Biochemist: The target is a resolvase/invertase-type recombinase catalytic domain-containing protein from Nocardia.

Target sequence: MGSEPTALGYLRRDVSGAQRAWDTTQIRNLAKRLGYHLLTTVEYDAATEDPVGQLISMVQAHGLEALITPTLDHLEGNAEPLVNSCDIITARPEHTYARWAIPQYDTGA

Starting antibody Fv: VH: QVQLQQSAAELARPGASVKMSCKASGYTFTGYNMHWIKQRPGQGLEWIGYINPKYGAAEYNQKFRDKTTLTADKSSSTAYMQLSSLTSEDSAVYYCARVSWKYNGFDYWGQGTLVTVSA VL: QAVVTQESALTTSPGETVTLTCRSSTGAIKPANGVNWVQEKPDHLFTGLIGGTDKRLPGVPARFSGSLIGDKAALTITGAQTEDEAIYFCALRKGNTAVFGGGTKLTVL

A model of the two together, with the target as the first chain:
């Protein structure tokens, strides 16, 4: 097992809006810097059915170790549905919701 | 203060099972995964797995999947590890340790439970 | 699978800077590995020092720092003290699992 871990990029077009090209670039650059092979970036929108279920299916089908997204807003502010399947990594702020730890959302504490 | 208090040393025969405990205090038990680590003399540390005490969901190192069972009791803020089908290879000190999401690291450790397996 | 290798022993003196390293058999250590450093003192007293490669845990003295140097992870103690005599373990995270190194015994004379 000497190969790079694999990640999936993810964004919602309706959340990115005018920042979509920038968000795609941030995902690619972050994957490279952290040491992931980026499989692809999946782009959904507000009409997408069961986006979490589709993402879980892709993570399982490809043995992905992480999902990289611009902000947690692309996951409706909640990493918990996916973090049992892979790490969740945001770019703004840069943070890793690691599978082995329970996420502690910003409470100011 | 955060404390992880582990149960007393165990002496067991080959083929038996033992169940040890890790009682947490000083924080919200269901807010942190509890990890378990094995230390044999001269062998360093081996990661066993963790339990999410909120849902009772556990993840295991593949080496230990058939050896260990991780559980948690929310009402007593206690995590448990059971070792089955004991052999001399299971003689070790076993630690519980909490993992912090913020620091992505082991932030508090129990004092260890010695398990001795002898005929 | 992965074997994590550390120096078996190092000797330093009070006031000196010492660096302990952690190497993986599977390749270069990356930020994705979320390296942990832990300290063991006599009678099985374990204390976490570093998580997420370079994040000092609360209460850990500022002389301890974590980094990546070339292909290795490093724990640097800047201005070692006699109470730093201990065994130091690194751990590499991969997904929701971890692999520990064999530990480095640091002697401070």
């Amino acid at each position: 097992m000497g190969s790079e871990p694999t990640a999936l990029g993810y964004l919602r077009r309706d959340v990115s809006g005018a920042q979509r090209a920038w968000d795609t670039t941030q995902i690619r650059n972050l994957a490279k810097r952290l040491g992931y092979h980026l499989l692809t970036t999946v782009e959904y929108d507000a009409a997408t059915e069961d986006p979490v279920g589709q993402l879980i299916s892709m993570v399982q089908a490809h043995g992905l170790e992480a999902l990289i997204t611009p902000t947690l807003d692309h996951l409706e502010g909640n990493a918990e549905p996916l973090v049992n399947s892979c790490d969740i990594i945001t770019a703004r702020p840069e943070h890793t919701y690691a599978r082995w730890a329970i996420p502690q959302y910003d409470t100011g504490a | 203060q955060v404390q992880l208090q582990q149960s007393a040393a165990e002496l067991a025969r080959p083929g038996a099972s033992v169940k040890m405990s890790c009682k947490a205090s000083g924080y919200t038990f269901t807010g942190y995964n509890m990890h378990w680590i094995k230390q044999r003399p001269g062998q360093g540390l081996e990661w066993i797995g963790y339990i999410n005490p909120k849902y009772g969901a556990a993840e295991y190192n593949q080496k230990f999947r058939d050896k260990t069972t991780l559980t948690a009791d929310k009402s007593s803020s206690t995590a448990y590890m059971q070792l089955s089908s004991l052999t001399s290879e299971d003689s070790a000190v076993y630690y519980c340790a909490r993992v912090s999401w913020k620091y992505n690291g082991f932030d508090y450790w129990g004092q260890g439970t010695l398990v001795t397996v002898s005929a | 699978q992965a074997v994590v290798t550390q120096e078996s022993a190092l000797t330093t003196s009070p006031g000196e800077t010492v660096t302990l390293t952690c190497r993986s058999s599977t390749g270069a250590i990356k930020p994705a590995n979320g390296v942990n450093w832990v300290q063991e003192k006599p009678d099985h007293l374990f204390t976490g020092l570093i998580g997420g490669t370079d994040k000092r845990l609360p209460g850990v003295p500022a002389r301890f720092s974590g980094s990546l140097i070339g292909d290795k992870a490093a724990l640097t103690i800047t201005g070692a003290q006699t109470e730093d005599e201990a065994i130091y373990f690194c751990a590499l995270r991969k997904g929701n699992t971890a692999v520990f190194g064999g530990g480095t015994k640091l002697t401070v004379l």

Every structure and outcome here is a computed prediction, untested by experiment.

The first design is L:N96L, with each chain numbered sequentially, H: and L: marking the antibody's heavy and light chains, and target residues unprefixed. What happens?

Structural biologist: L:N96, in CDR-L3, rests against R99 and W100 in a target loop. The design is inferior by the score, so the starting antibody remains the reference. Leucine keeps R99 but loses W100, which suggests that extra hydrophobicity is little use if the shape does not fit.

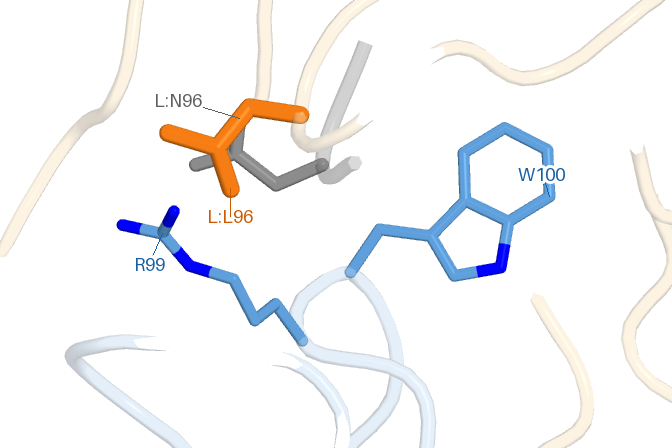
L:N96L beside R99 and W100, with the old side chain gray, the new one orange and target residues blue. In every panel, a dashed line is a polar contact in that particular model; some don't hold up in repeat predictions, and the text doesn't count them.

Biochemist: What about H:G31N, in CDR-H1?

Structural biologist: The glycine hydrogen-bonds to Q104 through its backbone. This design is superior by the score and becomes the reference. Asparagine lies against Q104, while H:N104 trades a hydrogen bond to W100 for one to the T96 backbone, and some packing on A101 and I102 disappears. The gain may come from the added side chain or from that wider adjustment.

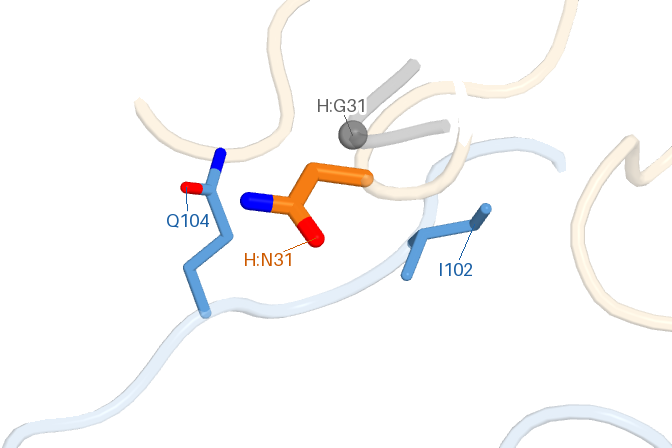
H:G31N with target residues I102 and Q104.

Biochemist: And L:T26Y together with L:P31L?

Structural biologist: L:T26 only grazes S3, and L:P31 sits on the helical residue L34. By the score the pair is superior, and both are carried forward. Tyrosine reaches M1 and G2, leucine covers R33 as well as L34, and L:K94 picks up M1. Broader packing probably helps, though this design cannot apportion the credit.

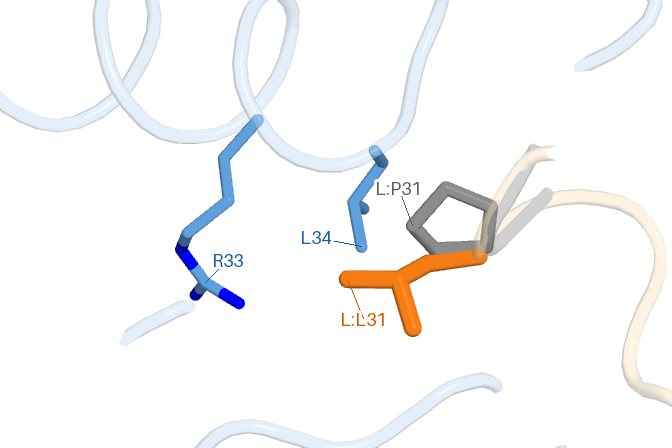
L:P31L with target residues R33 and L34.

Biochemist: How does H:N33W fare?

Structural biologist: H:N33 hydrogen-bonds to the W100 backbone and touches I102. The result is far inferior by the score. Tryptophan contacts R99, W100 and I102, but the hydrogen bond is gone, H:N52 loses I102 and L:K94 loses M1. I infer that this spot needs a compact polar group to satisfy the target's backbone.

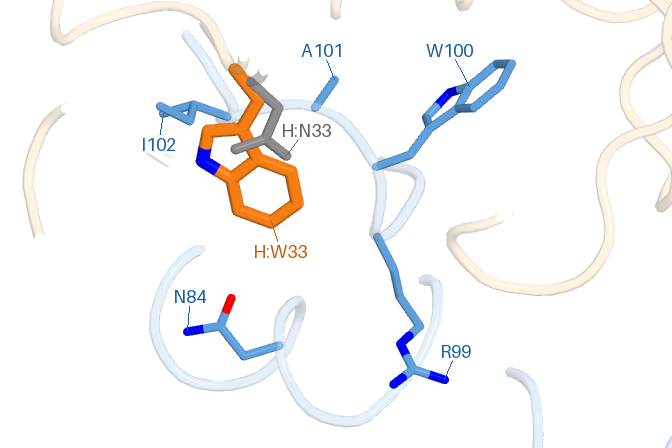
H:N33W with target residues including R99, W100 and I102.

Biochemist: Suppose we take L:L31V.

Structural biologist: The leucine spans R33 and L34. Valine is inferior by the score, so leucine stays. The shorter side chain touches only L34, as proline did, and both L:Y26 and L:K94 lose M1. Reaching both helix residues seems to matter.

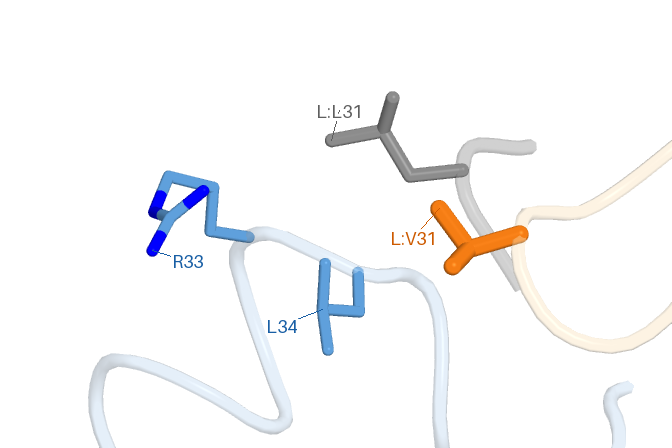
L:L31V with target residues R33 and L34.

Biochemist: What if H:Y50A accompanies L:L31V?

Structural biologist: H:Y50, in CDR-H2, leans on W100, and L:L31 again starts on R33 and L34. This combination is far inferior by the score. Alanine has no lasting contact, valine misses R33, and CDR-H3 loses hydrogen bonds to H95 and T96. New contacts, including a salt bridge from H:E59 to R99, do not compensate. Valine alone costs less, so removing the aromatic ring beside W100 probably adds to the damage.

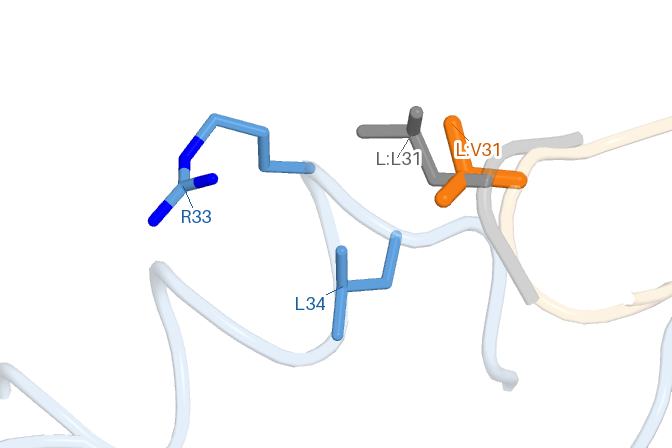
L:L31V, one of the two substitutions, with R33 and L34.

Biochemist: What does L:A32R do?

Structural biologist: This CDR-L1 alanine touches Y36 and shares a backbone-to-backbone hydrogen bond with L34. Arginine proves superior by the score and joins the reference. It retains both interactions, packs against P5 and L34, and hydrogen-bonds to the G35 backbone. No salt bridge appears, so its length and hydrogen-bond donors are the likely assets.

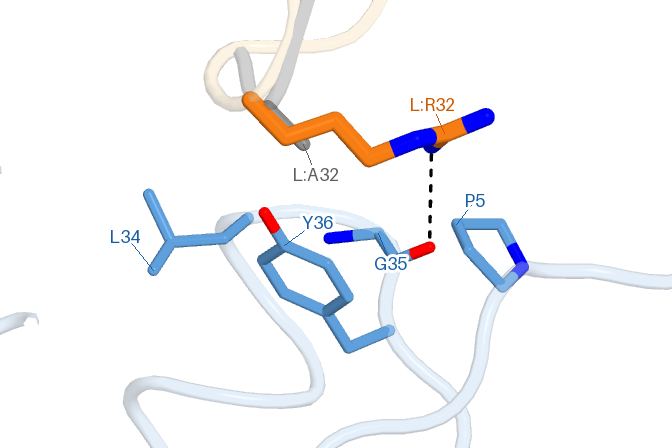
L:A32R with target residues P5, L34, G35 and Y36.

Biochemist: Back on the heavy chain, what about H:N31T?

Structural biologist: In the current reference, the asparagine packs on Q104 and hydrogen-bonds to it through both backbone and side chain. The score is essentially unchanged, and asparagine stays. Threonine makes no consistent contact, and H:W101 loses its packing on H95. Those Q104 bonds therefore look dispensable. Perhaps the earlier gain comes from replacing a flexible glycine, but the contacts do not settle it.

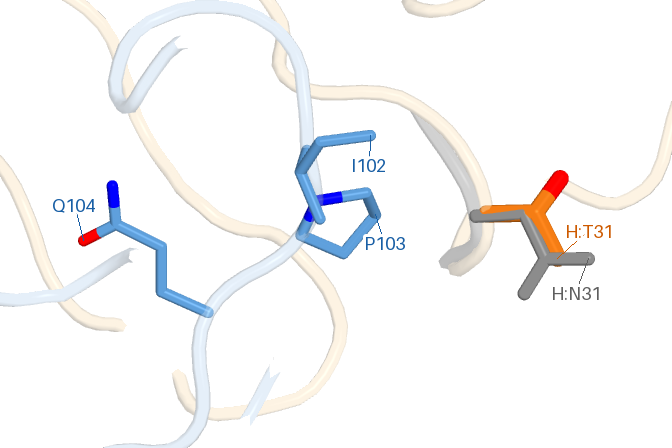
H:N31T with target residues I102, P103 and Q104.

Biochemist: And its neighbor, with H:Y32M?

Structural biologist: The tyrosine just brushes I102. The design is about level with the reference by the score and is not kept. Methionine skims A101 and P103, while H:W101 regains I102. Exchanging one marginal contact for another apparently matters little.

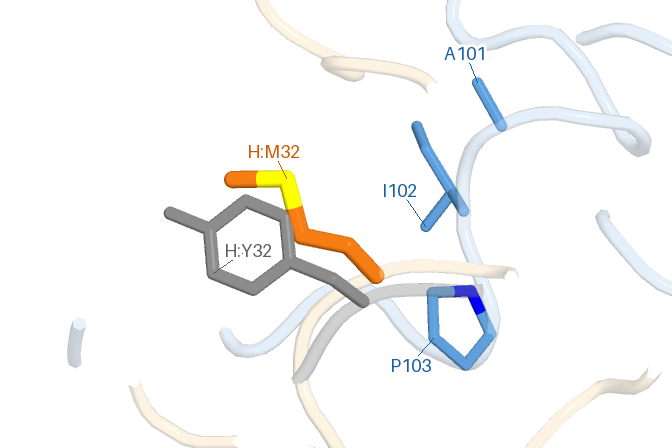
H:Y32M with target residues A101, I102 and P103.

Biochemist: In CDR-H3, what comes of H:W101S?

Structural biologist: The tryptophan lies against H95, Y97, P103 and Q104, and its backbone hydrogen-bonds to H95. Serine is superior by the score, giving a new reference. It keeps the H95 bond and the packing on P103 and Q104, and adds hydrogen bonds to Q104, including its backbone. H:Y32 now packs on and bonds to Q104 too, while H:N31 loses its packing there. A small polar residue probably lets the loops pair up in a way the bulky ring hinders.

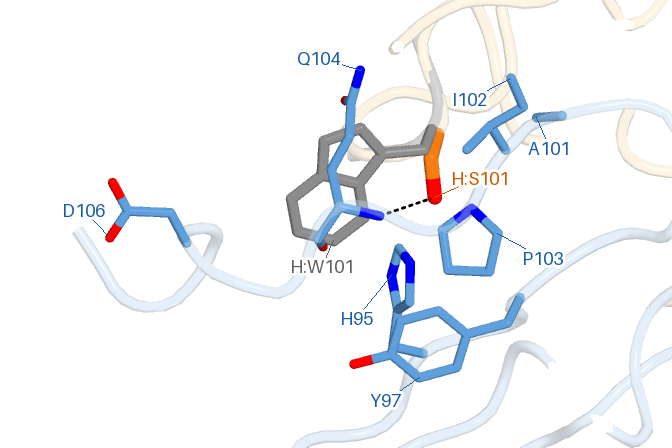
H:W101S with target residues including H95, Y97, P103 and Q104.

Biochemist: What happens with the reversion L:Y26T?

Structural biologist: By now the tyrosine has no persistent contact with the target. The score hardly moves, and tyrosine is retained. Threonine touches M1, to no evident benefit. Together with the valine result, this points to L:P31L as the more useful half of the earlier pair.

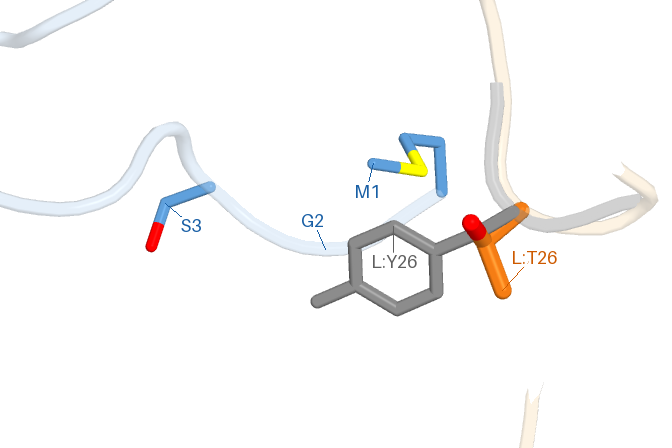
L:Y26T with target residues M1, G2 and S3.

Biochemist: How about H:S101L?

Structural biologist: The serine hydrogen-bonds to H95 and Q104 and nestles against P103 and Q104. By the score, leucine is inferior. It keeps the H95 bond and touches Y97 and the stretch from A101 to Q104, and H:Y55 gains a bond to E80, but the position's hydrogen bonds to Q104 vanish. As with tryptophan, broad hydrophobic contact seems worth less here than close polar pairing.

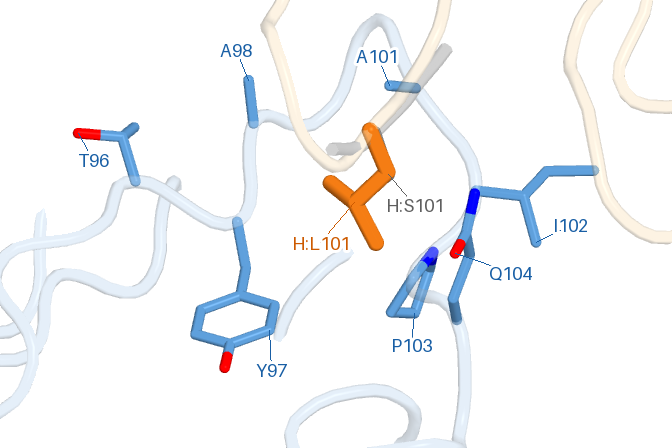
H:S101L with target residues including Y97, A101, I102, P103 and Q104.

Biochemist: What is the effect of H:H35I?

Structural biologist: The histidine packs on W100 and hydrogen-bonds to its backbone. The two designs are comparable by the score, so histidine stays. Isoleucine makes no stable contact, and H:N104 loses a bond to W100. However, H:N33 and H:W47 now pack on W100, and H:V99 on A101, so neighbors may be making up the loss.

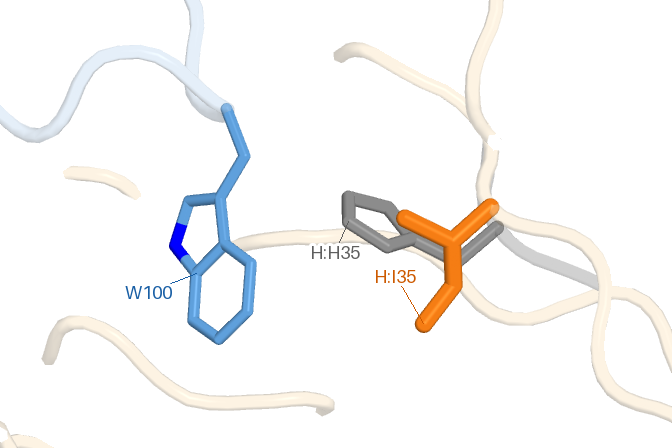
H:H35I with target residue W100.

Biochemist: And H:S100T?

Structural biologist: This CDR-H3 serine makes only glancing contact with A101 and Q104. There is no appreciable change in the score, and the reference stands. Threonine does hydrogen-bond to Q104, but that residue already has partners in H:Y32 and H:S101, so another may add little.

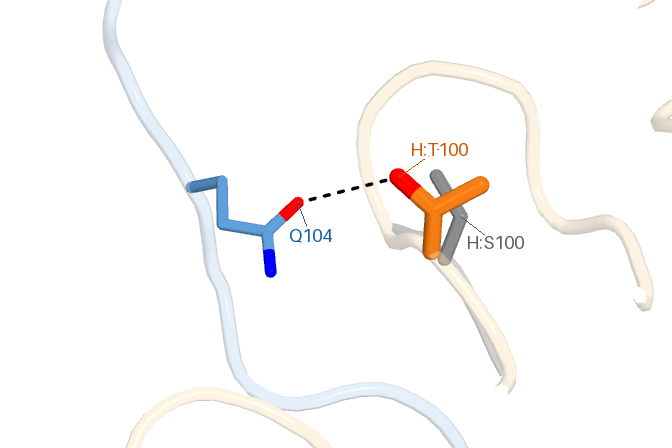
H:S100T with target residue Q104.

Biochemist: What about H:Y55I, in CDR-H2?

Structural biologist: The tyrosine scarcely reaches E80, on a target helix. The score is much the same, and the substitution is not adopted. Isoleucine has no regular contact, consistent with a peripheral position that contributes little either way.

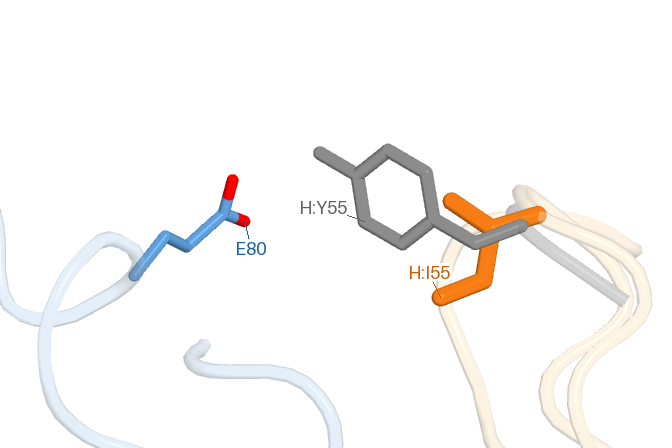
H:Y55I with target residue E80.

Biochemist: How does L:R93T turn out?

Structural biologist: This CDR-L3 arginine forms a salt bridge with D87, on a target strand, and packs on A98 and W100. The design comes out inferior by the score. Threonine still touches W100 but loses D87 and A98. Being short and uncharged, it cannot replace the ion pair, which is the likeliest cause.

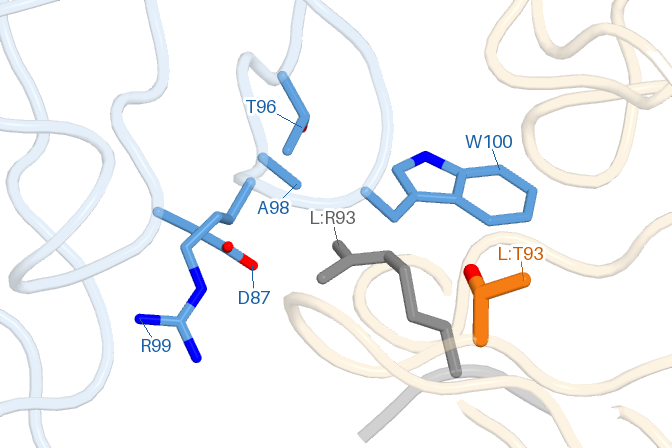
L:R93T with target residues including D87, A98 and W100.

Biochemist: And L:K30L combined with L:G95L?

Structural biologist: L:K30 rests on G35, while L:G95 makes faint contact with D87 and R99. The pair roughly ties with the reference by the score, and neither is kept. L:L30 only skirts L34 and G35, and L:L95 packs on E65. H:N33 and H:E59 gain polar contacts with R99, but the hydrogen bonds from H:Y32 to Q104 and from L:R32 to the L34 backbone are lost. Gains and losses may cancel, and the two substitutions cannot be judged separately.

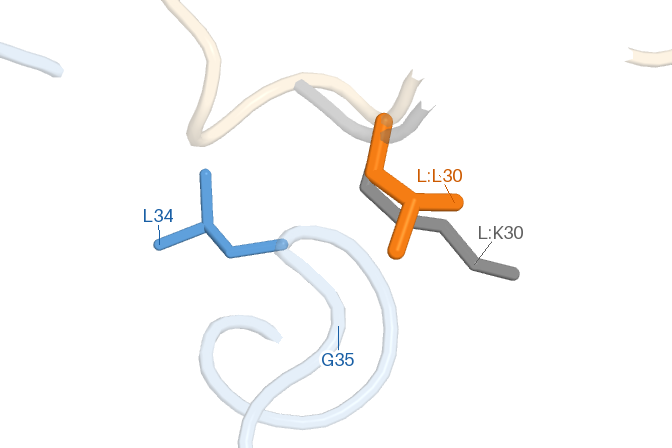
L:K30L, one of the two substitutions, with L34 and G35.

Biochemist: Which design is best overall?

Structural biologist: The one carrying H:G31N, H:W101S, L:T26Y, L:P31L and L:A32R. It is far superior to the starting antibody by the score, and its interface is predicted with confidence.

Its sequence is: VH: QVQLQQSAAELARPGASVKMSCKASGYTFTNYNMHWIKQRPGQGLEWIGYINPKYGAAEYNQKFRDKTTLTADKSSSTAYMQLSSLTSEDSAVYYCARVSSKYNGFDYWGQGTLVTVSA VL: QAVVTQESALTTSPGETVTLTCRSSYGAIKLRNGVNWVQEKPDHLFTGLIGGTDKRLPGVPARFSGSLIGDKAALTITGAQTEDEAIYFCALRKGNTAVFGGGTKLTVL

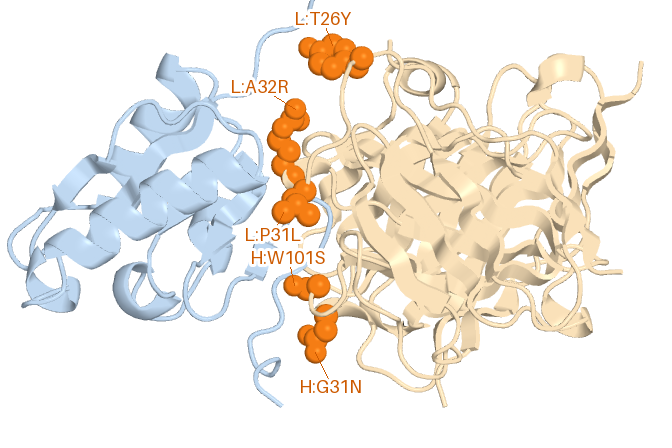
The final complex, with the target pale blue, the antibody pale orange and side chains that differ from the start as orange spheres.

Biochemist: So what does this target want from a binder?

Structural biologist: The predictions favor a binder that surrounds W100 and hydrogen-bonds to the backbone of its loop. H:Y50, H:H35, H:V99, H:F106, L:R93 and L:A98 pack around that tryptophan. An aromatic ring at H:50 and a compact polar side chain at H:33 look important, whereas H:35 tolerates isoleucine. Further along the loop, a small polar residue at H:101 pairs with Q104 and is preferred to tryptophan or leucine.

On the light chain, they favor arginine at L:93 for D87, asparagine over leucine at L:96, a hydrophobic side chain at L:31 long enough to cover R33 and L34, and arginine at L:32 to reach P5 and the G35 backbone. L:26 and H:55 appear permissive.

They argue against bulk at H:33 or H:101, shortening L:31 or H:50, and giving up the D87 salt bridge. Extra contacts alone are a poor guide: in these models, a larger side chain can touch more of the target and still do worse when it displaces hydrogen bonds.